Q: The target is a glutaredoxin family protein from Nevskia sp.: MADTSALTLLSREGCGLCEEFHEAFAAACPDLLPRLTVADVDSRAGWAGRWGKVIPVLIDDHGTLLCETFFDEHRLRAALADGAGR

The starting nanobody, numbered sequentially along its chain, is: QVQLQESGGGLVQAGGSLRLSCAASGSISGFKSVGWYRQAPGKQREFVAISVSGKIFYAGSVKGRFTISRDNAKNTVYLQMNSLEPEDTAVYYCNVLYPYWYYWGQGTQVTVSA

This is the structural model for those sequences.
Amino acid sequence: MADTSALTLLSREGCGLCEEFHEAFAAACPDLLPRLTVADVDSRAGWAGRWGKVIPVLIDDHGTLLCETFFDEHRLRAALADGAGR
Amino acid sequence: QVQLQESGGGLVQAGGSLRLSCAASGSISGFKSVGWYRQAPGKQREFVAISVSGKIFYAGSVKGRFTISRDNAKNTVYLQMNSLEPEDTAVYYCNVLYPYWYYWGQGTQVTVSA
């Protein structure tokens, strides 16, 4: 399966850091927005248990942590390039 | 929930112009970002233009030809497309961030004939 992997931003309503992360992502990486799904961290028990106390969290479709808490474009793009190079 | 309705697409000859509109439910002054994307047949949806954090960005292929703007009184986001080329043929989608979720419109077809 081709690995133009989906990006999932785990978030929750009322999360101010999540709002800031969204704005930073949109400003730095508008090219990646079509790949982005925003999901409620509490919508799955596995996510809630693992990530619920550390949101915002950006993961790929394998559950790999790409970026957390504060948006970091360099970290994100490096992680995506690494995954695409496999 | 935010509802978005694009309009203004159609058939136009190369070199021509179109203005796309995106009407939104709710006040666009509250949107954290507004943007335009496009998808040609058989391709992935790609970035065209975005207004976020007081800044405007364009894809390189449209810079200088397309202009994003908004009219708060009409609660509408616009994409002015000038000097259209056949390669601009696509379904155009508006997208907004408010405040925790991104919302997409249903799209409007733009077809540019040689």
């Amino acid at each position: 399966m081709a690995d133009t992997s989906a990006l999932t931003l785990l978030s929750r309503e009322g999360c101010g850091l999540c709002e800031e992360f969204h704005e930073a992502f949109a400003a730095a990486c508008p090219d990646l927005l079509p790949r982005l799904t925003v999901a409620d961290v509490d919508s799955r028990a596995g996510w809630a248990g693992r990530w619920g106390k550390v949101i915002p969290v950006l993961i790929d479709d394998h559950g790999t942590l790409l970026c957390e808490t504060f948006f970091d474009e360099h970290r994100l793009r490096a992680a995506l390039a690494d995954g695409a190079g496999r | 929930q935010v509802q978005l309705q694009e309009s203004g697409g159609g058939l136009v000859q190369a070199g021509g112009s179109l203005r796309l509109s995106c009407a939104a439910s709710g006040s666009i002054s509250g949107f954290k970002s507004v943007g335009w994307y496009r998808q040609a047949p058989g391709k992935q949806r790609e970035f065209v233009a975005i207004s976020v954090s007081g800044k405007i960005f364009y894809a390189g292929s449209v810079k200088g030809r397309f202009t994003i703007s908004r009219d708060n009184a009409k609660n509408t986001v616009y994409l002015q497309m000038n000097s259209l080329e056949p390669e601009d043929t696509a379904v155009y989608y508006c997208n907004v961030l408010y405040p925790y979720w991104y919302y997409w419109g249903q799209g409007t077809q733009v077809t540019v004939s040689a």

All structures and binding outcomes here are a model's predictions, not laboratory measurements.

The first design combines Val52→Pro in CDR2 with Leu97→Lys and Tyr102→Val in CDR3. Val52 touches target Ala26 and Ala27, Leu97 meets His22 and Glu23, and Tyr102 contacts His22, Leu33, Leu36 and Val38. What happens?

A: Computed binding goes down sharply, and the model cannot place the nanobody reliably. Losing the ring at 102 may remove hydrophobic contact, but no replacement is isolated. The starting sequence remains the template, the best design so far.

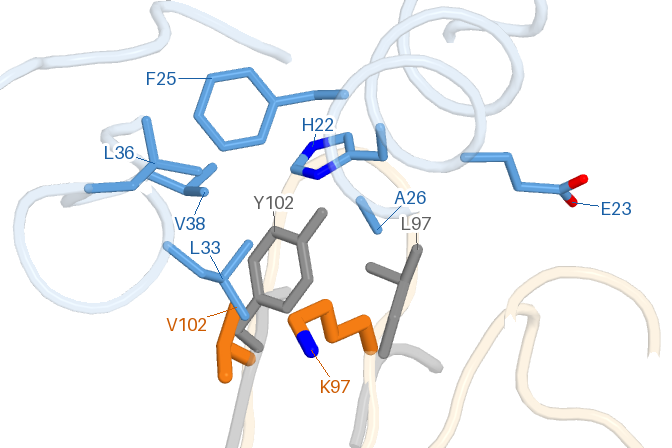
Tyr102→Val and Leu97→Lys, overlaid on the earlier pose near target His22, Glu23 and Leu33, with old side chains gray, new ones orange and target residues blue. Throughout, dashed lines are the polar contacts of just the one model drawn; some don't hold up in repeat predictions, and the text doesn't count them.

Q: What about Tyr100→Ile? This CDR3 tyrosine touches target Glu13 and hydrogen-bonds to Gly14, Glu19 and, through its backbone, His22.

A: The modelled interaction gets stronger, making this the template. Ile100 keeps the backbone bond and nestles against target Ser11, Arg12, Glu13, Cys18, Glu19 and His22. A compact, branched side chain apparently fits well enough to outweigh the lost hydrogen bonds.

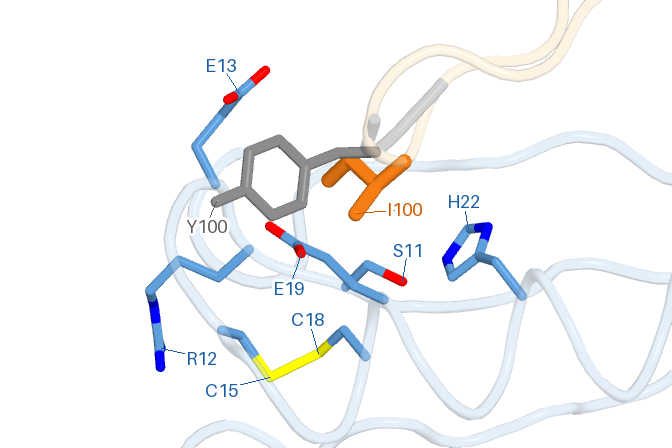
Tyr100→Ile among target Ser11, Arg12, Glu13, Cys18, Glu19 and His22.

Q: Next come Phe57→Leu, Ile100→Gly and Trp101→Phe. CDR2's Phe57 touches target Ala27, Ile100 fills its niche, and Trp101 hydrogen-bonds to Glu13 and contacts Val38 and Ala39.

A: This is predicted to diminish binding and is dropped. Leu57 only grazes the target, Gly100 makes just a backbone bond to target Glu19, and Phe101 has no lasting contact. The stripped-down CDR3 is the likely cause.

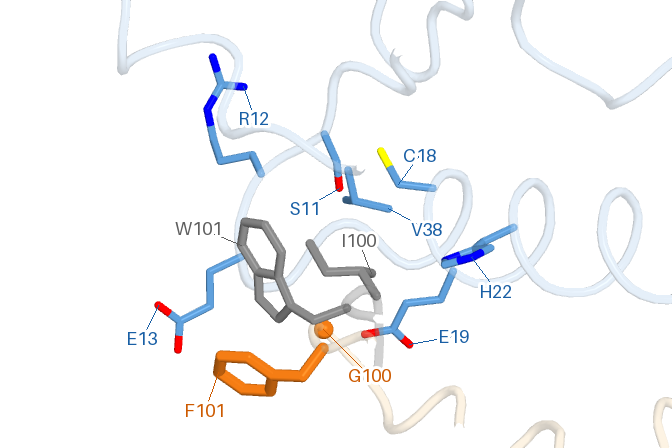
Ile100→Gly and Trp101→Phe near target Glu13, Glu19, His22 and Val38.

Q: And Lys32→Arg in CDR1, where lysine lies against target Glu23?

A: Computed binding holds steady, so the template stays. Arg32 forms salt bridges with target Glu19 and Glu23, perhaps too exposed to water to add much.

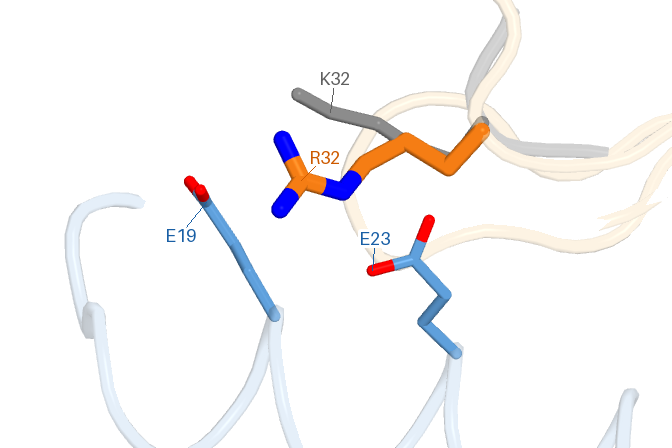
Lys32→Arg beside target Glu19 and Glu23.

Q: CDR3's Pro99 only brushes target Glu13 and Glu19. What does Pro99→Arg do?

A: It makes little predicted difference and is set aside. Arg99 rests against target Glu19, while binder Phe57 loses Ala27, possibly an even trade.

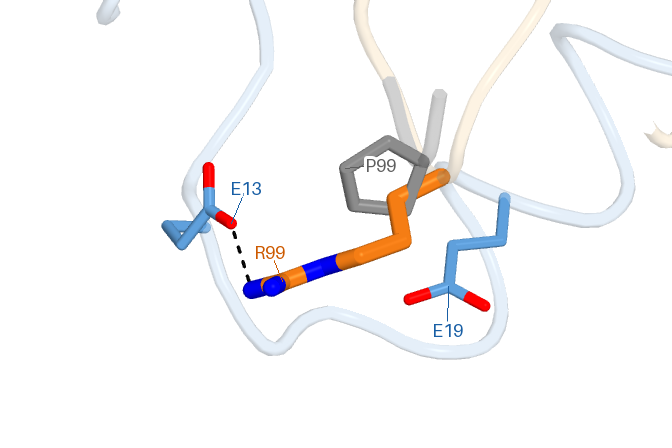
Pro99→Arg near target Glu13 and Glu19.

Q: How about Ser53→Tyr, Phe57→Tyr and Ile100→Tyr? CDR2's Ser53 hydrogen-bonds to target Glu23, Phe57 touches Ala27, and Ile100 lies between Arg12 and His22.

A: The nanobody is far less likely to bind, by the model, so none is kept. The pose shifts: Tyr53 meets target Glu19 and His22, Tyr57 keeps Ala27, and Tyr100 merely skims Val38. Bulk at 53 may displace the binder, compounding the loss of isoleucine.

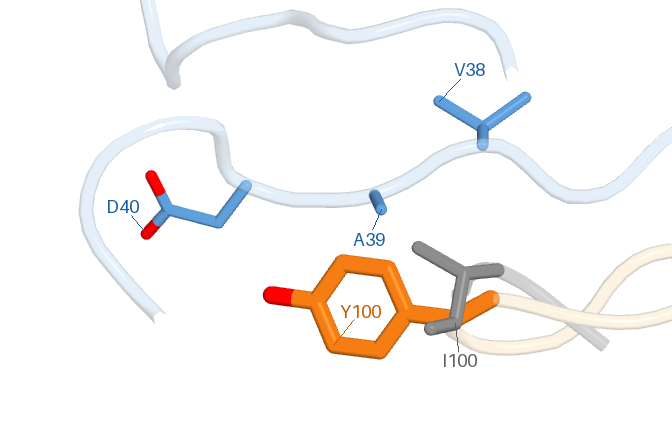
Ile100→Tyr near target Val38, Ala39 and Asp40, with the old binder overlaid on the new pose.

Q: Consider Phe57→Ile with Asn95→Thr and Leu97→Gly in CDR3. Phe57 contacts target Ala27, Asn95 grazes Leu33, and Leu97 meets His22 and Glu23.

A: The modelled interaction is about as strong, and the template stands. Ile57 and Thr95 make only faint contact and Gly97 nothing stable, but binder Tyr102 gains packing against target His22 and Ala26, which may compensate.

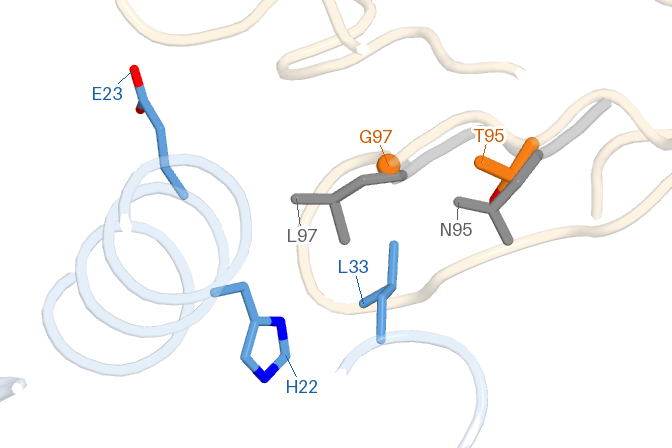
Leu97→Gly and Asn95→Thr near target His22, Glu23 and Leu33.

Q: What of Ile50→Ser, Phe57→Leu and Leu97→Arg? CDR2's Ile50 covers target Ala26 and Pro30, Phe57 touches Ala27, and Leu97 adjoins His22 and Glu23.

A: Predicted binding hardly moves, so these are left behind. Ser50 skims target Pro30 and Leu57 leans on it. Arg97 touches His22 and forms a salt bridge with Glu23, but binder Lys32 loses that glutamate, suggesting one partner substitutes for another.

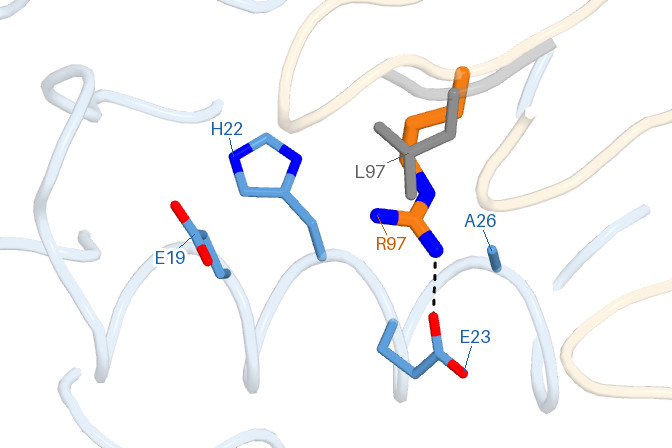
Leu97→Arg near target Glu19, His22, Glu23 and Ala26.

Q: And Asn95→Tyr, where asparagine scarcely reaches target Leu33?

A: Computed binding goes down, and asparagine stays. Tyr95 does reach target Leu33, but binder Val52 loses Ala26. The ring may crowd a space that accommodates smaller asparagine or threonine.

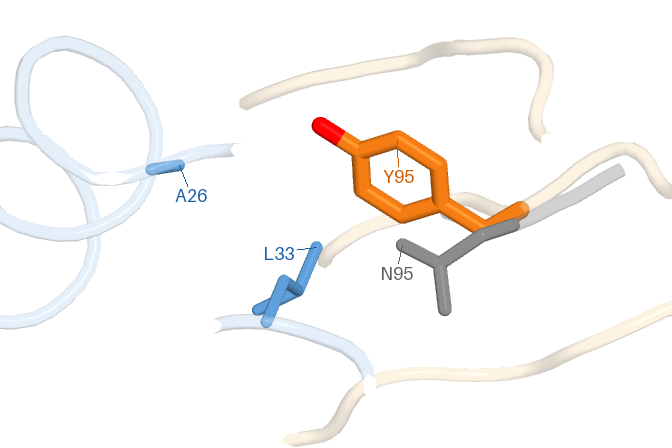
Asn95→Tyr near target Ala26 and Leu33.

Q: CDR1's Ser33 lightly touches target Ala26. How does Ser33→Ile fare?

A: The model sees no real change, and serine remains. Ile33 contacts target His22, Glu23 and Ala26, but binder Lys32, Ile50 and Leu97 lose contacts there. It seems to take over its neighbours' work.

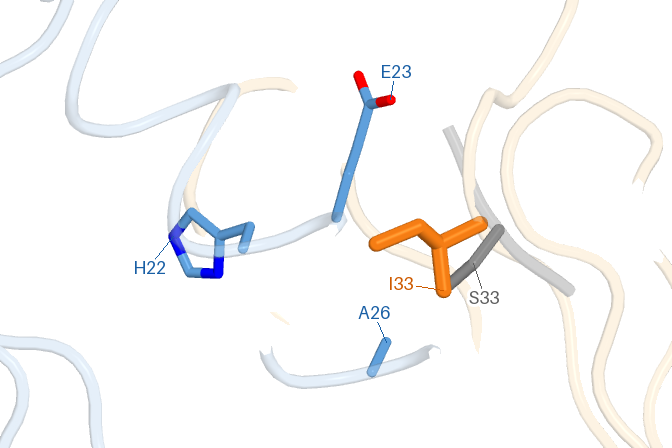
Ser33→Ile beside target His22, Glu23 and Ala26.

Q: Now take Lys32→Arg, Pro99→Arg and Tyr102→Phe. Lys32 touches target Glu23, and Pro99 brushes Glu13 and Glu19. Tyr102 hydrogen-bonds to the His22 backbone and contacts Leu33, Leu36 and Val38.

A: The modelled interaction gets much stronger, and this becomes the template. Arg32 forms salt bridges with target Glu19 and Glu23, and Arg99 meets Glu19. Phe102 gives up the hydrogen bond but touches His22 and Ala26 as well as Leu33, Leu36 and Val38. This greasy patch plausibly prefers a ring without a hydroxyl. Neither arginine helps alone, but Phe102 is not tested alone, so the gain may need the combination.

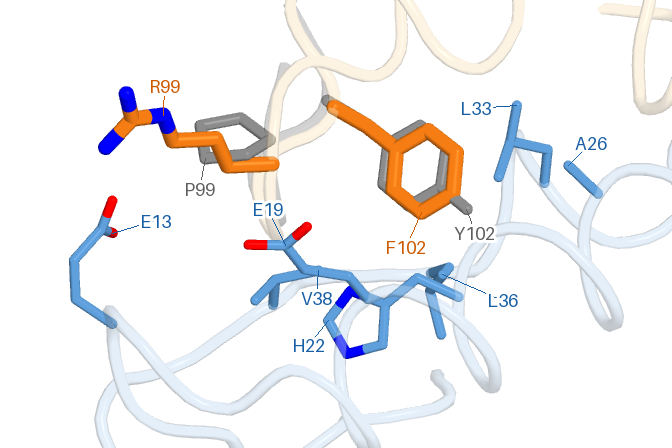
Tyr102→Phe and Pro99→Arg near target Glu19, His22, Ala26, Leu33, Leu36 and Val38.

Q: What follows from Arg32→Gln, Ile50→Thr and Phe57→Asn? Arg32 pairs with target Glu19 and Glu23, Ile50 covers Ala26 and Pro30, and Phe57 now just grazes Ala27.

A: Computed binding stays level, leaving the template in place. Gln32 touches target Glu23, while Thr50 and Asn57 make only glancing contact. The salt bridges from position 32 appear dispensable.

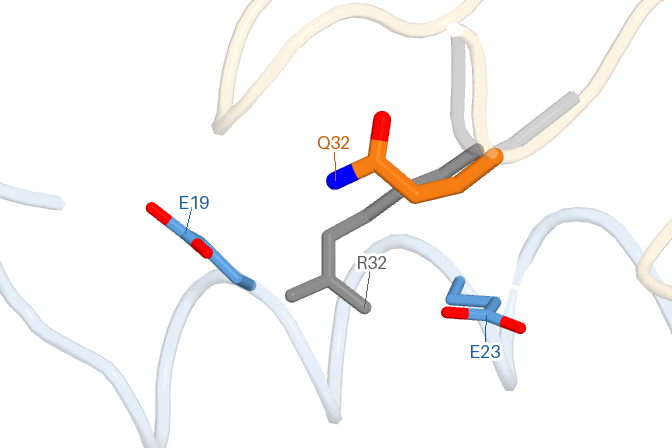
Arg32→Gln beside target Glu19 and Glu23.

Q: And Phe57→Tyr alone, at that light contact with target Ala27?

A: The design is about as likely to bind, by the model, and is not adopted. Tyr57 skims the same alanine, so its hydroxyl probably finds little to do.

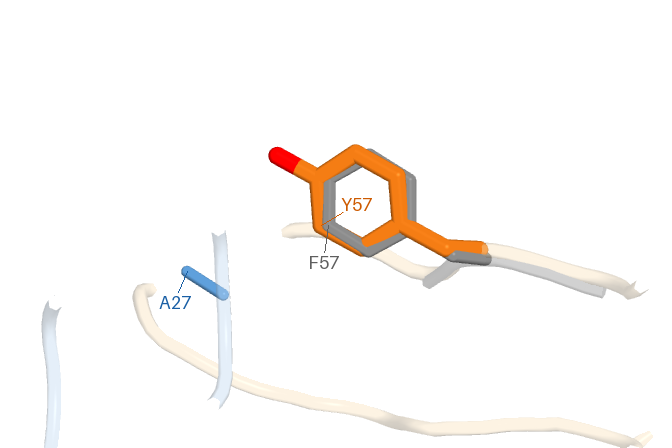
Phe57→Tyr near target Ala27.

Q: Ile50→Gly removes the side chain lying over target Ala26 and Pro30. Does that matter?

A: Hardly, in the prediction, though the template keeps isoleucine. Gly50 makes no consistent contact, while framework Trp104 gains target Pro34. Packing from position 50 seems optional.

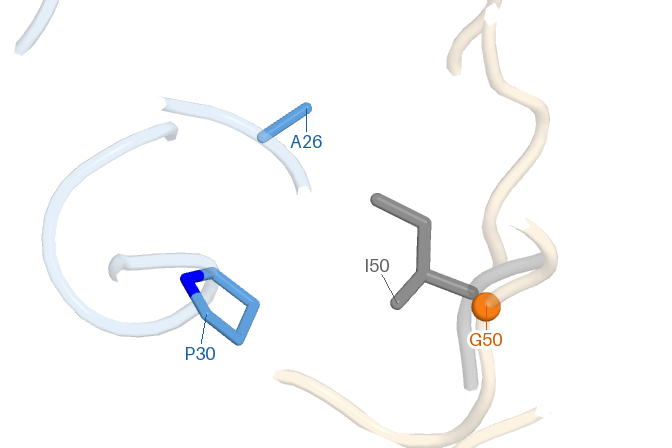
Ile50→Gly near target Ala26 and Pro30.

Q: What about Phe102→Ile, where the ring spans target His22, Ala26, Leu33, Leu36 and Val38?

A: The modelled interaction gets weaker, so phenylalanine stays. Ile102 reaches only target His22 and Leu33, and binder Ile100 loses packing against Cys18, Glu19 and His22. The ring probably both fills the patch and helps seat the loop.

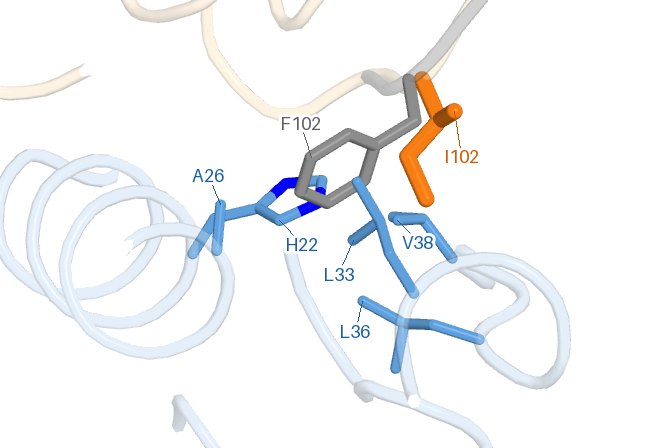
Phe102→Ile near target His22, Ala26, Leu33, Leu36 and Val38.

Q: Next are Ser33→Leu, Ile50→Phe and Trp101→Tyr. Ser33 brushes target Ala26, Ile50 contacts Ala26 and Pro30, and Trp101 touches Val38 and hydrogen-bonds to Glu13.

A: Together they are predicted to diminish binding and are discarded. Leu33 meets target Ala26, and Phe50 meets Ala27 and Pro30, while binder Val52 loses both alanines. Tyr101 touches target Glu13 and Val38 without the hydrogen bond. Crowding or that missing bond could be responsible.

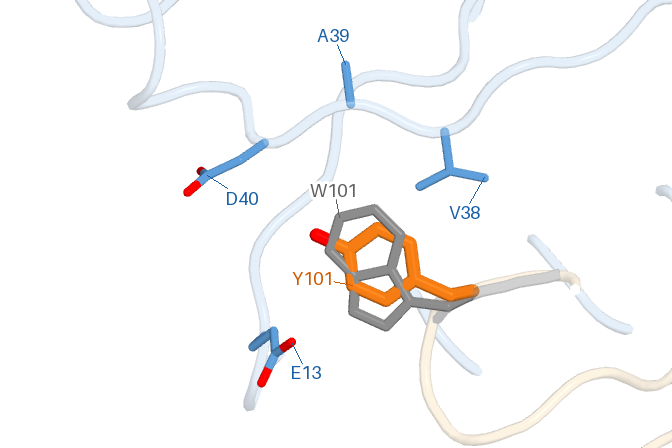
Trp101→Tyr near target Glu13, Val38, Ala39 and Asp40.

Q: And Val52→Tyr, Phe57→Trp and Ile100→Glu? Val52 contacts target Ala26 and Ala27, Phe57 grazes Ala27, and Ile100 sits among Arg12, Glu13, Cys18, Glu19 and His22.

A: Computed binding drops steeply, and the template stands. With no trustworthy pose, contacts cannot explain it. Glu100 might be repelled by target Glu13 and Glu19, or the larger rings might not fit.

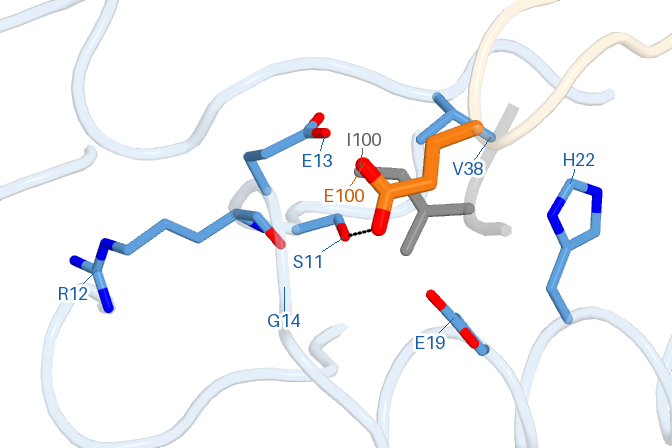
Ile100→Glu near target Arg12, Glu13, Glu19 and His22.

Q: Which design comes out best overall?

A: The one carrying Lys32→Arg, Pro99→Arg, Tyr100→Ile and Tyr102→Phe, predicted to bind far better than the start: QVQLQESGGGLVQAGGSLRLSCAASGSISGFRSVGWYRQAPGKQREFVAISVSGKIFYAGSVKGRFTISRDNAKNTVYLQMNSLEPEDTAVYYCNVLYRIWFYWGQGTQVTVSA

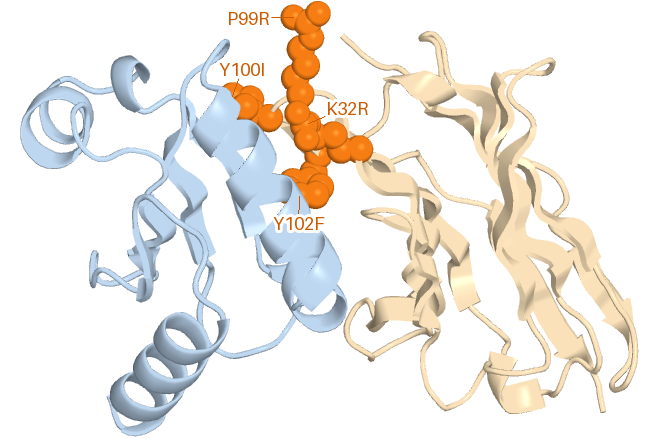
The final complex, with the target pale blue, the binder pale orange and side chains differing from the start as orange spheres.

Q: What does this target want from a binder?

A: The predictions favor a CDR3 that fits closely around target His22. That means compact, hydrophobic isoleucine at binder position 100 and phenylalanine at 102, against target Ala26, Leu33, Leu36 and Val38. Trp101, which hydrogen-bonds to target Glu13, looks worth keeping, though it is only replaced in combinations. Framework Tyr37, Arg45 and Phe47 cover the target's Pro30 to Pro34 stretch but go untested.

Arginines at binder positions 32 and 99 suit target Glu19 and Glu23, yet bring no predicted gain singly. Positions 50, 57 and 97 tolerate smaller side chains.

The predictions argue against tyrosine at 95 and losing the ring at 102. Less certainly, since the evidence comes from combined replacements, they disfavor glycine or glutamate at 100, proline at 52, and aromatic bulk at 50, 52 or 53.